A tryptophan is the only aromatic residue in a binding site otherwise rich in glycine, proline and aliphatic side chains. The site belongs to an alkaline proteinase inhibitor/outer membrane lipoprotein Omp19 domain-containing protein from Rhodobacterales, of which the sequence used here may be a single domain. The binder is an 85-residue miniprotein. All structures and rankings are computed, and none has been checked by experiment.

Target sequence: MKGPIMATLLTLGAAAASAETPLDSAQLDGLLTGNTVYYTLGPGGPGGPNGGEAPMFYGPDGYVAADLPNGVKLVGTWQLDGAGYCVDWENGPRGSCTVVHKRDGAILTLDRTSGESRGDIARIVPGNPEAL

Starting binder: MKKIFKSFIKFFDENKDKLKIESEAYANDKAVVAFIKKIKKKDVEIVFDFLEKIAEENDDIEITVTIKEESEDKVNIYIDIKKIK

Folding the sequences together gives this model.
Amino acid sequence: MKGPIMATLLTLGAAAASAETPLDSAQLDGLLTGNTVYYTLGPGGPGGPNGGEAPMFYGPDGYVAADLPNGVKLVGTWQLDGAGYCVDWENGPRGSCTVVHKRDGAILTLDRTSGESRGDIARIVPGNPEAL
Amino acid sequence: MKKIFKSFIKFFDENKDKLKIESEAYANDKAVVAFIKKIKKKDVEIVFDFLEKIAEENDDIEITVTIKEESEDKVNIYIDIKKIK
């Protein structure tokens, strides 16, 4: 003897959580290694009181240099690290790691730990034209 | 400039929790730049006391300070220190 069939109507909202996937190591290598990357920095951080553009050269030997909007040149080392990259500034923050996302035509850089923006990549040029 | 840079790092380490600020400093052989975000207006004198000490200890530098309002009771402070040629 079978009782009534228990029909539970479950509406499974498959909310496909659209998780943004950062660029992987191979994509970052192509983006950074041997290139000068021009960041658009907002006001309130390394961009100073007014923000500005900052070129950064990522040497294939692990050398990195930047020219901040106020004319301060920095040198340090960098390396790829998983789906991100890390910078140790000679006189500045150490272990500063970044992830990159492409979003709506923009190339966003975010602090890997805090998720805060490090500025958008405005353009990339092969080599070291700024002589950094 | 390393000595001045290290002084900023020490100052930030000693004060960031007390003042609840966000701060960083960067340097090379000719300059130090630093920023302090979300500092209460009443606490700005603590930063100027620190900078006055830096100026007293170094007779070959120029200190430029830019202050921008963050909110009614908070400001952001941007500091540029350069050697005088």

The target's Trp89 lies in a strand, as do Leu68, Val72 and Leu74, while its loops contribute Gly44 to Pro49 and Asn91 to Pro93. Substitutions are always in the binder, and each design is compared with its parent, the best design up to that point.

The first design changes phenylalanine 5 to tyrosine, tyrosine 26 to aspartate, alanine 31 to arginine and phenylalanine 35 to valine. In the parent, Phe5 rests on the target's Asn91 and Gly92, Tyr26 on Pro46, Leu74 and Pro93, and Phe35 on Gly45 and Pro46, while Ala31 grazes Val72. The design ranks far worse and has no reliable placement. Losing two rings from a largely nonpolar surface is a plausible cause, although the four effects cannot be separated.

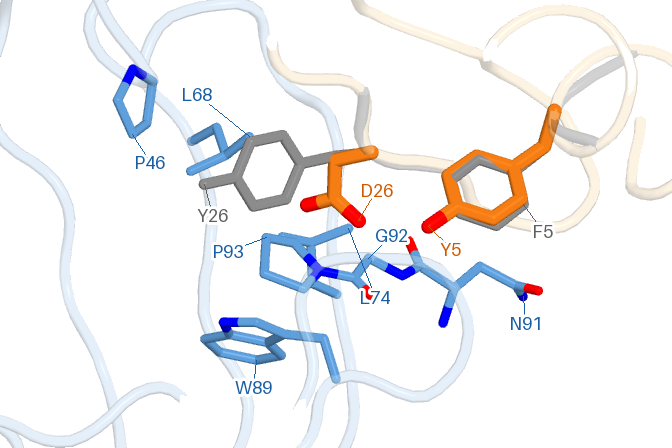
Tyrosine 26 to aspartate and phenylalanine 5 to tyrosine, overlaid on the parent's pose near the target's Pro46, Trp89 and Asn91, with old side chains gray, new ones orange and target residues blue. These views use one predicted model apiece and draw its polar contacts as dashes; the discussion ignores those that don't recur across predictions.

The second design combines phenylalanine 5 to histidine, glutamate 24 to tyrosine, valine 33 to phenylalanine and lysine 68 to glutamate. Besides the Phe5 contacts, this involves Glu24 against the target's Pro93, Val33 against Val72, and Lys68, which lies on Pro49 and hydrogen-bonds to its backbone and to Asn50. It scores far below the parent, with no dependable pose. Glutamate cannot donate hydrogen bonds as lysine does, which may be one contribution.

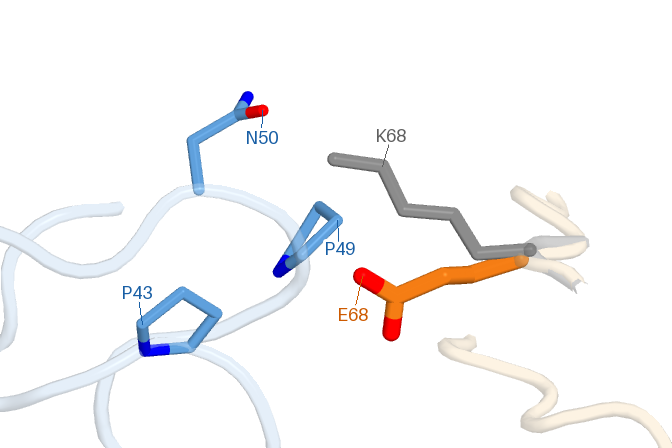
Lysine 68 to glutamate, overlaid on the parent's pose beside the target's Pro49 and Asn50.

Changing only tyrosine 26 to serine removes the ring that spans the target's Pro46, Leu74 and Pro93. The modelled interaction gets much weaker, and the binder's position becomes uncertain. Serine keeps a hydroxyl but is presumably too small to bridge these nonpolar residues.

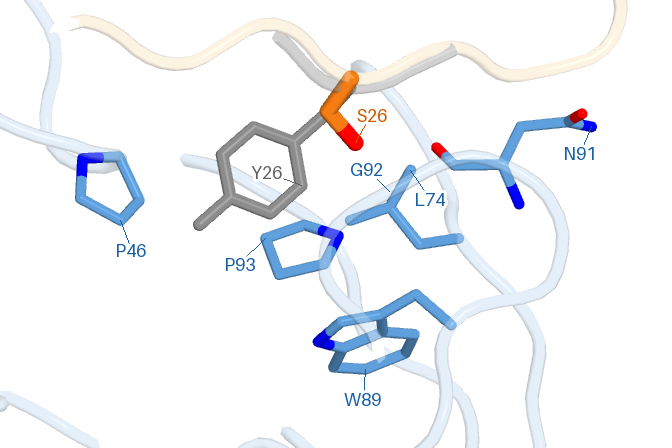
Tyrosine 26 to serine, overlaid on the parent's pose among the target's Pro46, Leu74 and Pro93.

Phenylalanine 5 to leucine alters the helix residue lying over the target's Asn91 and Gly92. This design is far inferior by the score and lacks a trustworthy pose. Glycine leaves its backbone exposed, and a flat ring probably covers it better than a branched chain does.

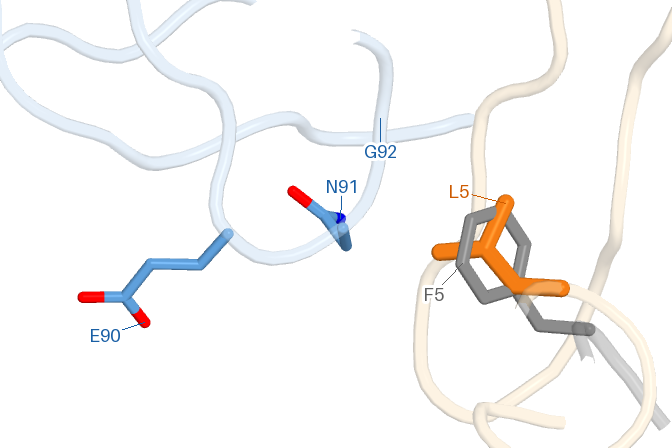
Phenylalanine 5 to leucine beside the target's Asn91 and Gly92.

Alanine 25 to leucine enlarges a residue that only brushes the target's Asn91, Gly92 and Pro93. The result ranks far worse, with no settled binding mode. Such faint contacts do not explain it, but strand side chains alternate in direction, so leucine may crowd the binder's own core.

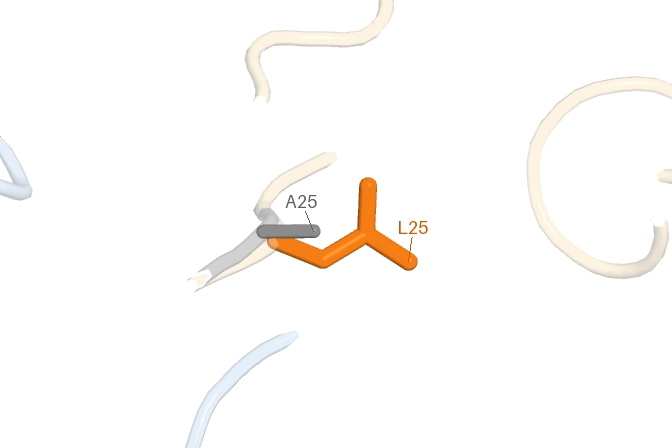
Alanine 25 to leucine, with no target residue near enough to be drawn.

The next design carries lysine 10 to serine, glutamate 24 to valine, valine 33 to tyrosine and lysine 37 to glutamate. Neither lysine has a lasting target contact, whereas Glu24 meets the target's Pro93 and Val33 meets Val72. Binding is predicted to be much weaker, and no pose is credible. As in the second design, position 24 loses its glutamate and position 33 gains a ring, but neither change is isolated.

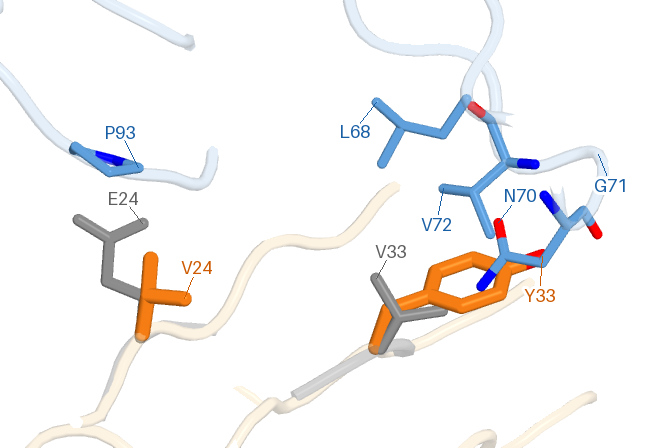
Valine 33 to tyrosine and glutamate 24 to valine, overlaid on the parent's pose near the target's Val72 and Pro93.

Asparagine 28 to aspartate affects a loop residue hydrogen-bonded to the backbone of the target's Lys73. The design ranks better and becomes the parent. Asp28 keeps that bond and now lies against Val72, while Tyr26 gains the target's Leu68 and Val33 its Asn70. A carboxylate is a strong acceptor for a backbone NH, which may seat the loop more closely.

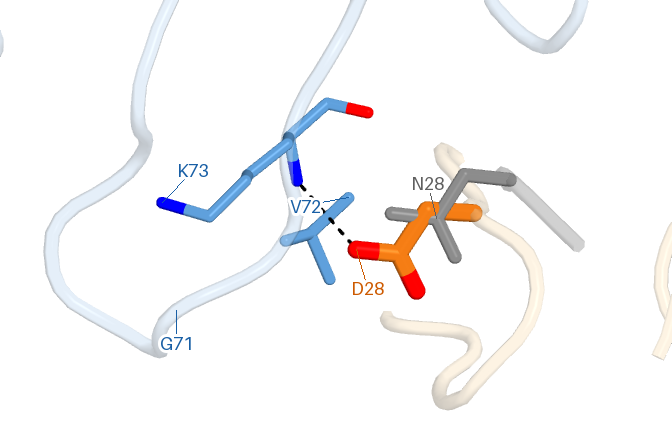
Asparagine 28 to aspartate beside the target's Val72 and Lys73.

Glutamate 22 to lysine is then joined by alanine 25 to phenylalanine, tyrosine 26 to leucine and alanine 31 to glycine. Glu22 sits near the like charge of the target's Glu116, both alanines make marginal contact, and Tyr26 touches Pro46, Leu68, Leu74 and Pro93. The design scores far below its parent and cannot be placed with confidence. Any relief of charge repulsion is probably overwhelmed by the changes at positions 25 and 26.

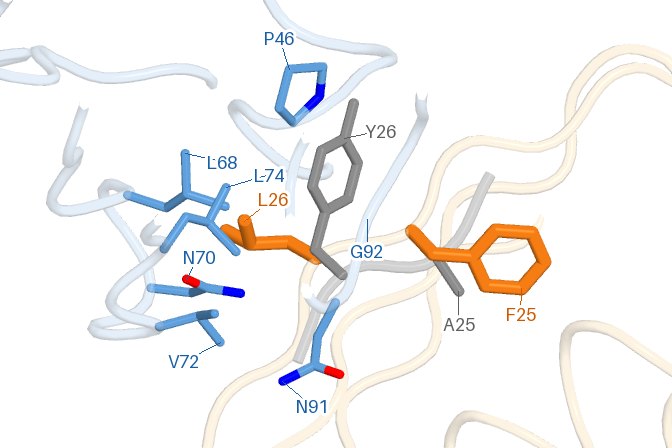
Tyrosine 26 to leucine and alanine 25 to phenylalanine, overlaid on the parent's pose near the target's Pro46, Leu68 and Leu74.

Alanine 25 to phenylalanine and tyrosine 26 to leucine recur with valine 33 to tyrosine and phenylalanine 35 to tryptophan. In this parent, Val33 touches the target's Asn70 and Val72, and Phe35 touches Gly45. By the score the combination is far inferior, and its pose is unresolved. Rings added nearby evidently do not rescue the repeated pair, and may cause crowding themselves.

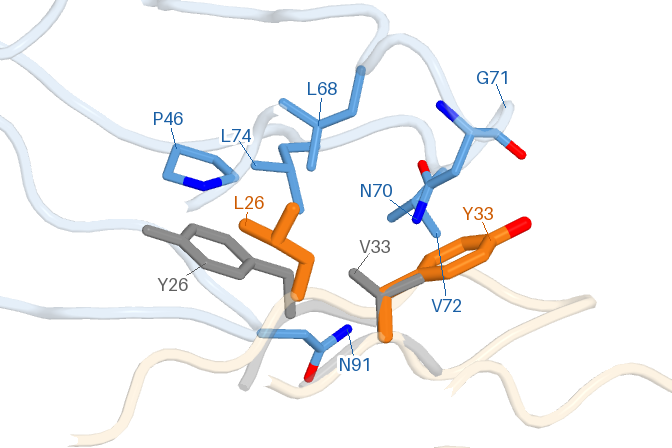
Tyrosine 26 to leucine and valine 33 to tyrosine, overlaid on the parent's pose near the target's Leu68, Asn70 and Val72.

Another design sets tyrosine 26 to leucine alongside lysine 2 to glutamate, lysine 68 to leucine and tyrosine 78 to methionine. Lys2 skims the target's Asn91, Lys68 holds Pro49, and Tyr78 covers Gly44, Gly48 and Pro49. It ranks far worse, again without a reliable pose. Leucine 26 is common to three such results, suggesting that hydrophobicity alone is insufficient there, though it never appears by itself.

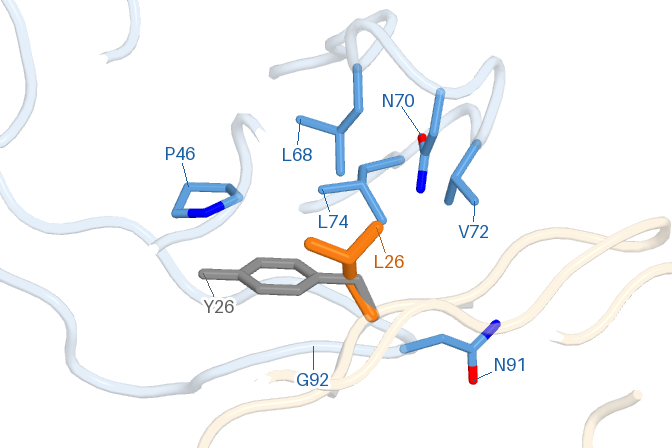
Tyrosine 26 to leucine, overlaid on the parent's pose near the target's Pro46, Leu68 and Leu74.

Tyrosine 26 to aspartate now appears alone, replacing the ring among the target's Pro46, Leu68, Leu74 and Pro93. The binder is predicted to bind far more weakly and finds no definite position. A short, charged side chain would both leave a gap and be costly to bury, so this substitution could suffice to explain the first design.

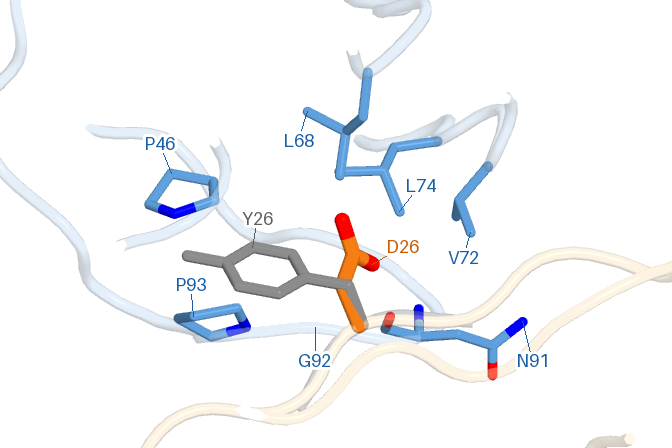
Tyrosine 26 to aspartate, overlaid on the parent's pose among the target's Pro46, Leu68, Leu74 and Pro93.

Tyrosine 78 to phenylalanine takes the hydroxyl off the ring covering the target's Gly44, Gly48 and Pro49. The ranking is essentially unchanged, and the parent is retained. Phe78 touches the same residues, so the hydroxyl appears dispensable.

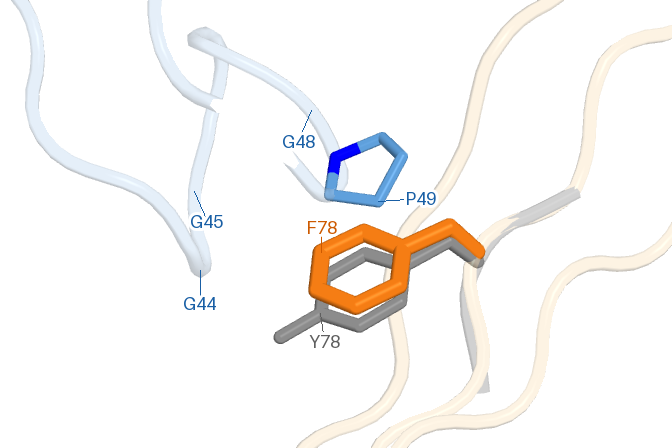
Tyrosine 78 to phenylalanine against the target's Gly44, Gly48 and Pro49.

Alanine 27 to serine modifies a residue whose backbone hydrogen-bonds to that of the target's Asn91. The design scores above the parent and replaces it. The bond persists, Tyr26 gains the target's Gly45, and Phe35 gains Gly44, which the binder's Lys37 had been contacting and now releases. Serine adds no contact of its own, so the benefit may reflect a small adjustment in seating.

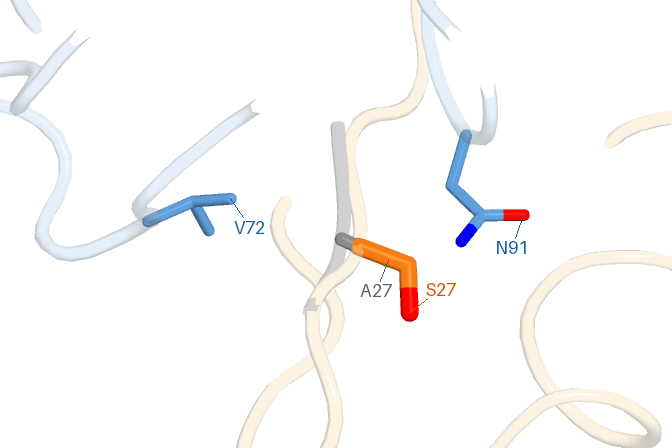
Alanine 27 to serine near the target's Val72 and Asn91.

Aspartate 28 to threonine comes with alanine 31 to leucine, valine 33 to leucine and phenylalanine 35 to histidine. The old residues run along the target from Lys73 and Val72 past Asn70 to Gly44 and Gly45. The modelled interaction weakens greatly, leaving no convincing pose. Loss of the carboxylate and extra bulk near Val72 are both possible causes.

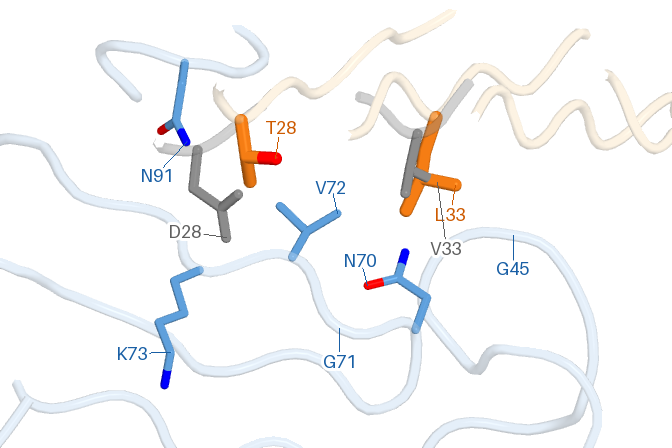
Aspartate 28 to threonine and valine 33 to leucine near the target's Asn70, Val72 and Lys73.

Serine 7 to alanine, serine 27 to alanine, phenylalanine 35 to tyrosine and lysine 68 to alanine follow together. Ser7 has no regular target partner, Ser27 bonds to the target's Asn91, Phe35 covers Gly44 and Gly45, and Lys68 holds Pro49. This design ranks far worse and has no secure placement. Since earlier parents accommodate Ala27, the added hydroxyl at 35 or the truncation at 68 is a likelier cause.

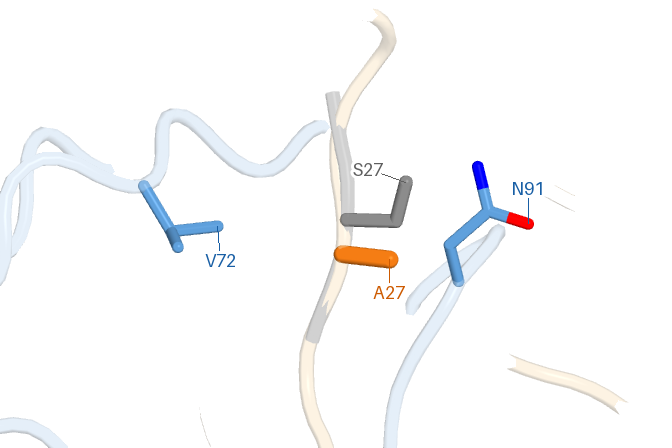
Serine 27 to alanine near the target's Val72 and Asn91.

Tyrosine 78 to asparagine puts a small amide in place of the ring on the target's Gly44, Gly48 and Pro49. The design is inferior by the score. Asn78 touches Gly48 and hydrogen-bonds to the backbone of Gly45, but the pose shifts and the binder's Lys68 loses Pro49. The new bond apparently does not repay the lost packing.

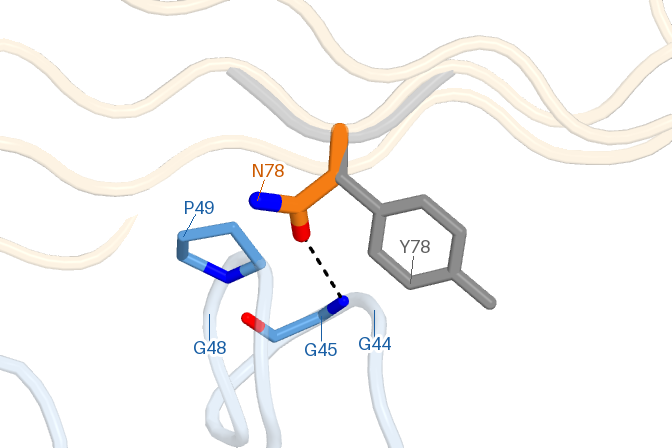
Tyrosine 78 to asparagine near the target's Gly45, Gly48 and Pro49, with the old binder overlaid on the new pose.

Tyrosine 78 to asparagine is next combined with serine 27 to alanine, valine 32 to leucine and lysine 68 to methionine. Val32 has no persistent contact, Ser27 bonds to the target's Asn91, and Lys68 and Tyr78 share its Pro49. The design is predicted to bind more tightly and becomes the parent. Met68 lies on Gly44 and Pro49, and Asn78 bonds to the Gly45 backbone while touching Gly44, Gly48 and Pro49. Ala27 keeps the backbone bond, and Leu32 grazes Asn70 and Val72. Elsewhere, Phe35 trades Gly44 for Pro46, Tyr26 leaves Gly45, and Val33 leaves Val72. Methionine may supply the nonpolar cover that asparagine lacks, but the credit belongs to the set.

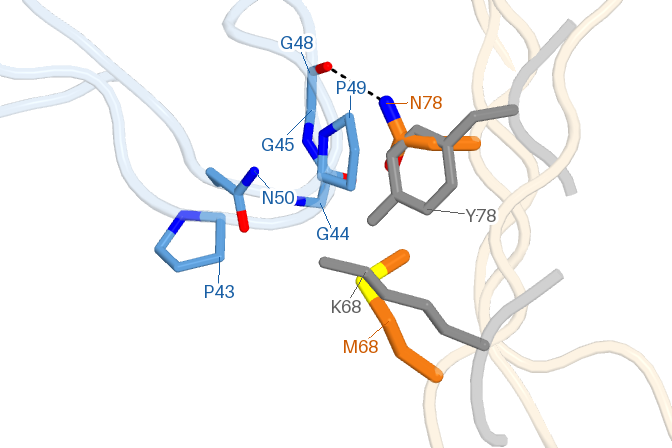
Tyrosine 78 to asparagine and lysine 68 to methionine against the target's Gly44, Gly45, Gly48 and Pro49.

Glutamate 69 to lysine reverses the charge of a residue with no sustained target contact. The design scores level with the parent and is not kept. Lys69 likewise stays clear of the target, which probably explains the indifference.

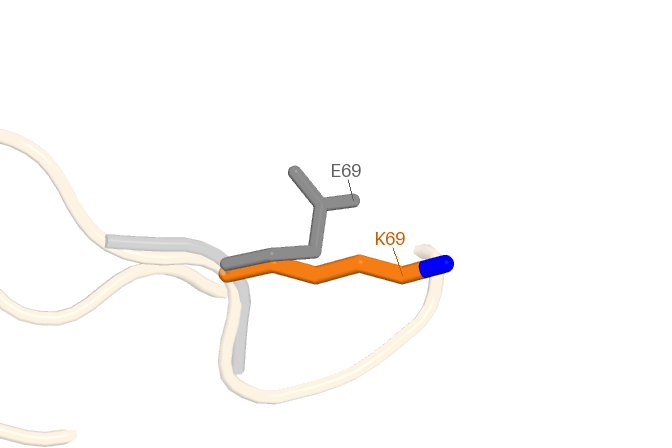
Glutamate 69 to lysine, with no target residue near enough to be drawn.

Glutamate 69 to lysine returns with alanine 31 to glycine, glutamate 62 to leucine and glutamate 70 to phenylalanine. Of the old residues only Ala31 reaches the target, lightly, at Val72. The design ranks better and is adopted. Gly31 still only grazes Val72 and the others make no lasting contact, so the interface does not explain the gain.

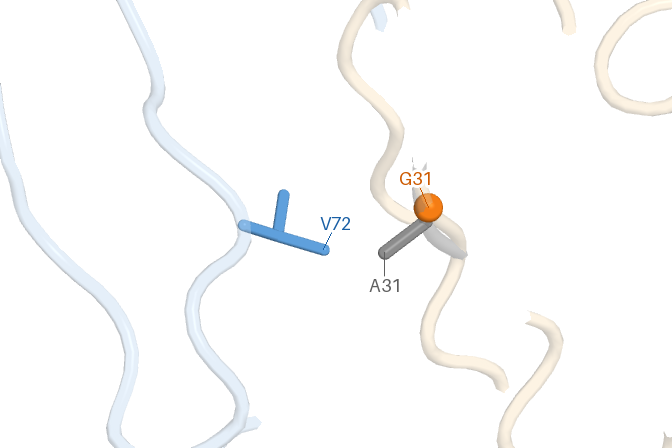
Alanine 31 to glycine beside the target's Val72.

This design is the best overall, ranking far better than the start, with a confidently predicted interface. It differs from the start by Asp28, Gly31, Leu32, Leu62, Met68, Lys69, Phe70 and Asn78.

Final binder: MKKIFKSFIKFFDENKDKLKIESEAYADDKGLVAFIKKIKKKDVEIVFDFLEKIAEENDDILITVTIMKFSEDKVNINIDIKKIK

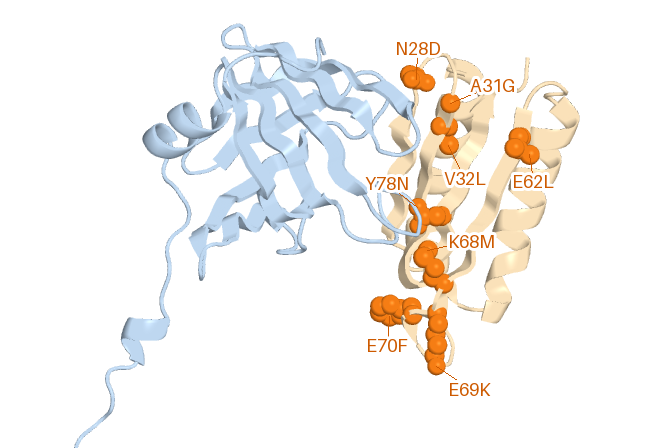
The final complex, with the target pale blue, the binder pale orange and side chains that differ from the start as orange spheres.

The predictions favor a binder with aromatic rings on the target's nonpolar patches and hydrogen bonds to its backbone. Tyr26 spans the target's Pro46, Leu68, Leu74 and Pro93, and Phe5 covers Asn91 and Gly92. Phe35 on Gly45 and Pro46, Val33 on Asn70 and Glu24 on Pro93 also seem worth keeping, although they are only varied in groups. Position 27 pairs with the Asn91 backbone as either alanine or serine, and position 28 prefers aspartate to asparagine at the Lys73 backbone. The target's Gly44 to Pro49 loop accepts an aromatic ring at 78 with Lys68, or Asn78 in the combination that includes Met68. The models disfavor small or charged residues at 26, leucine at 5, added bulk at 25, and asparagine at 78 without accompanying changes.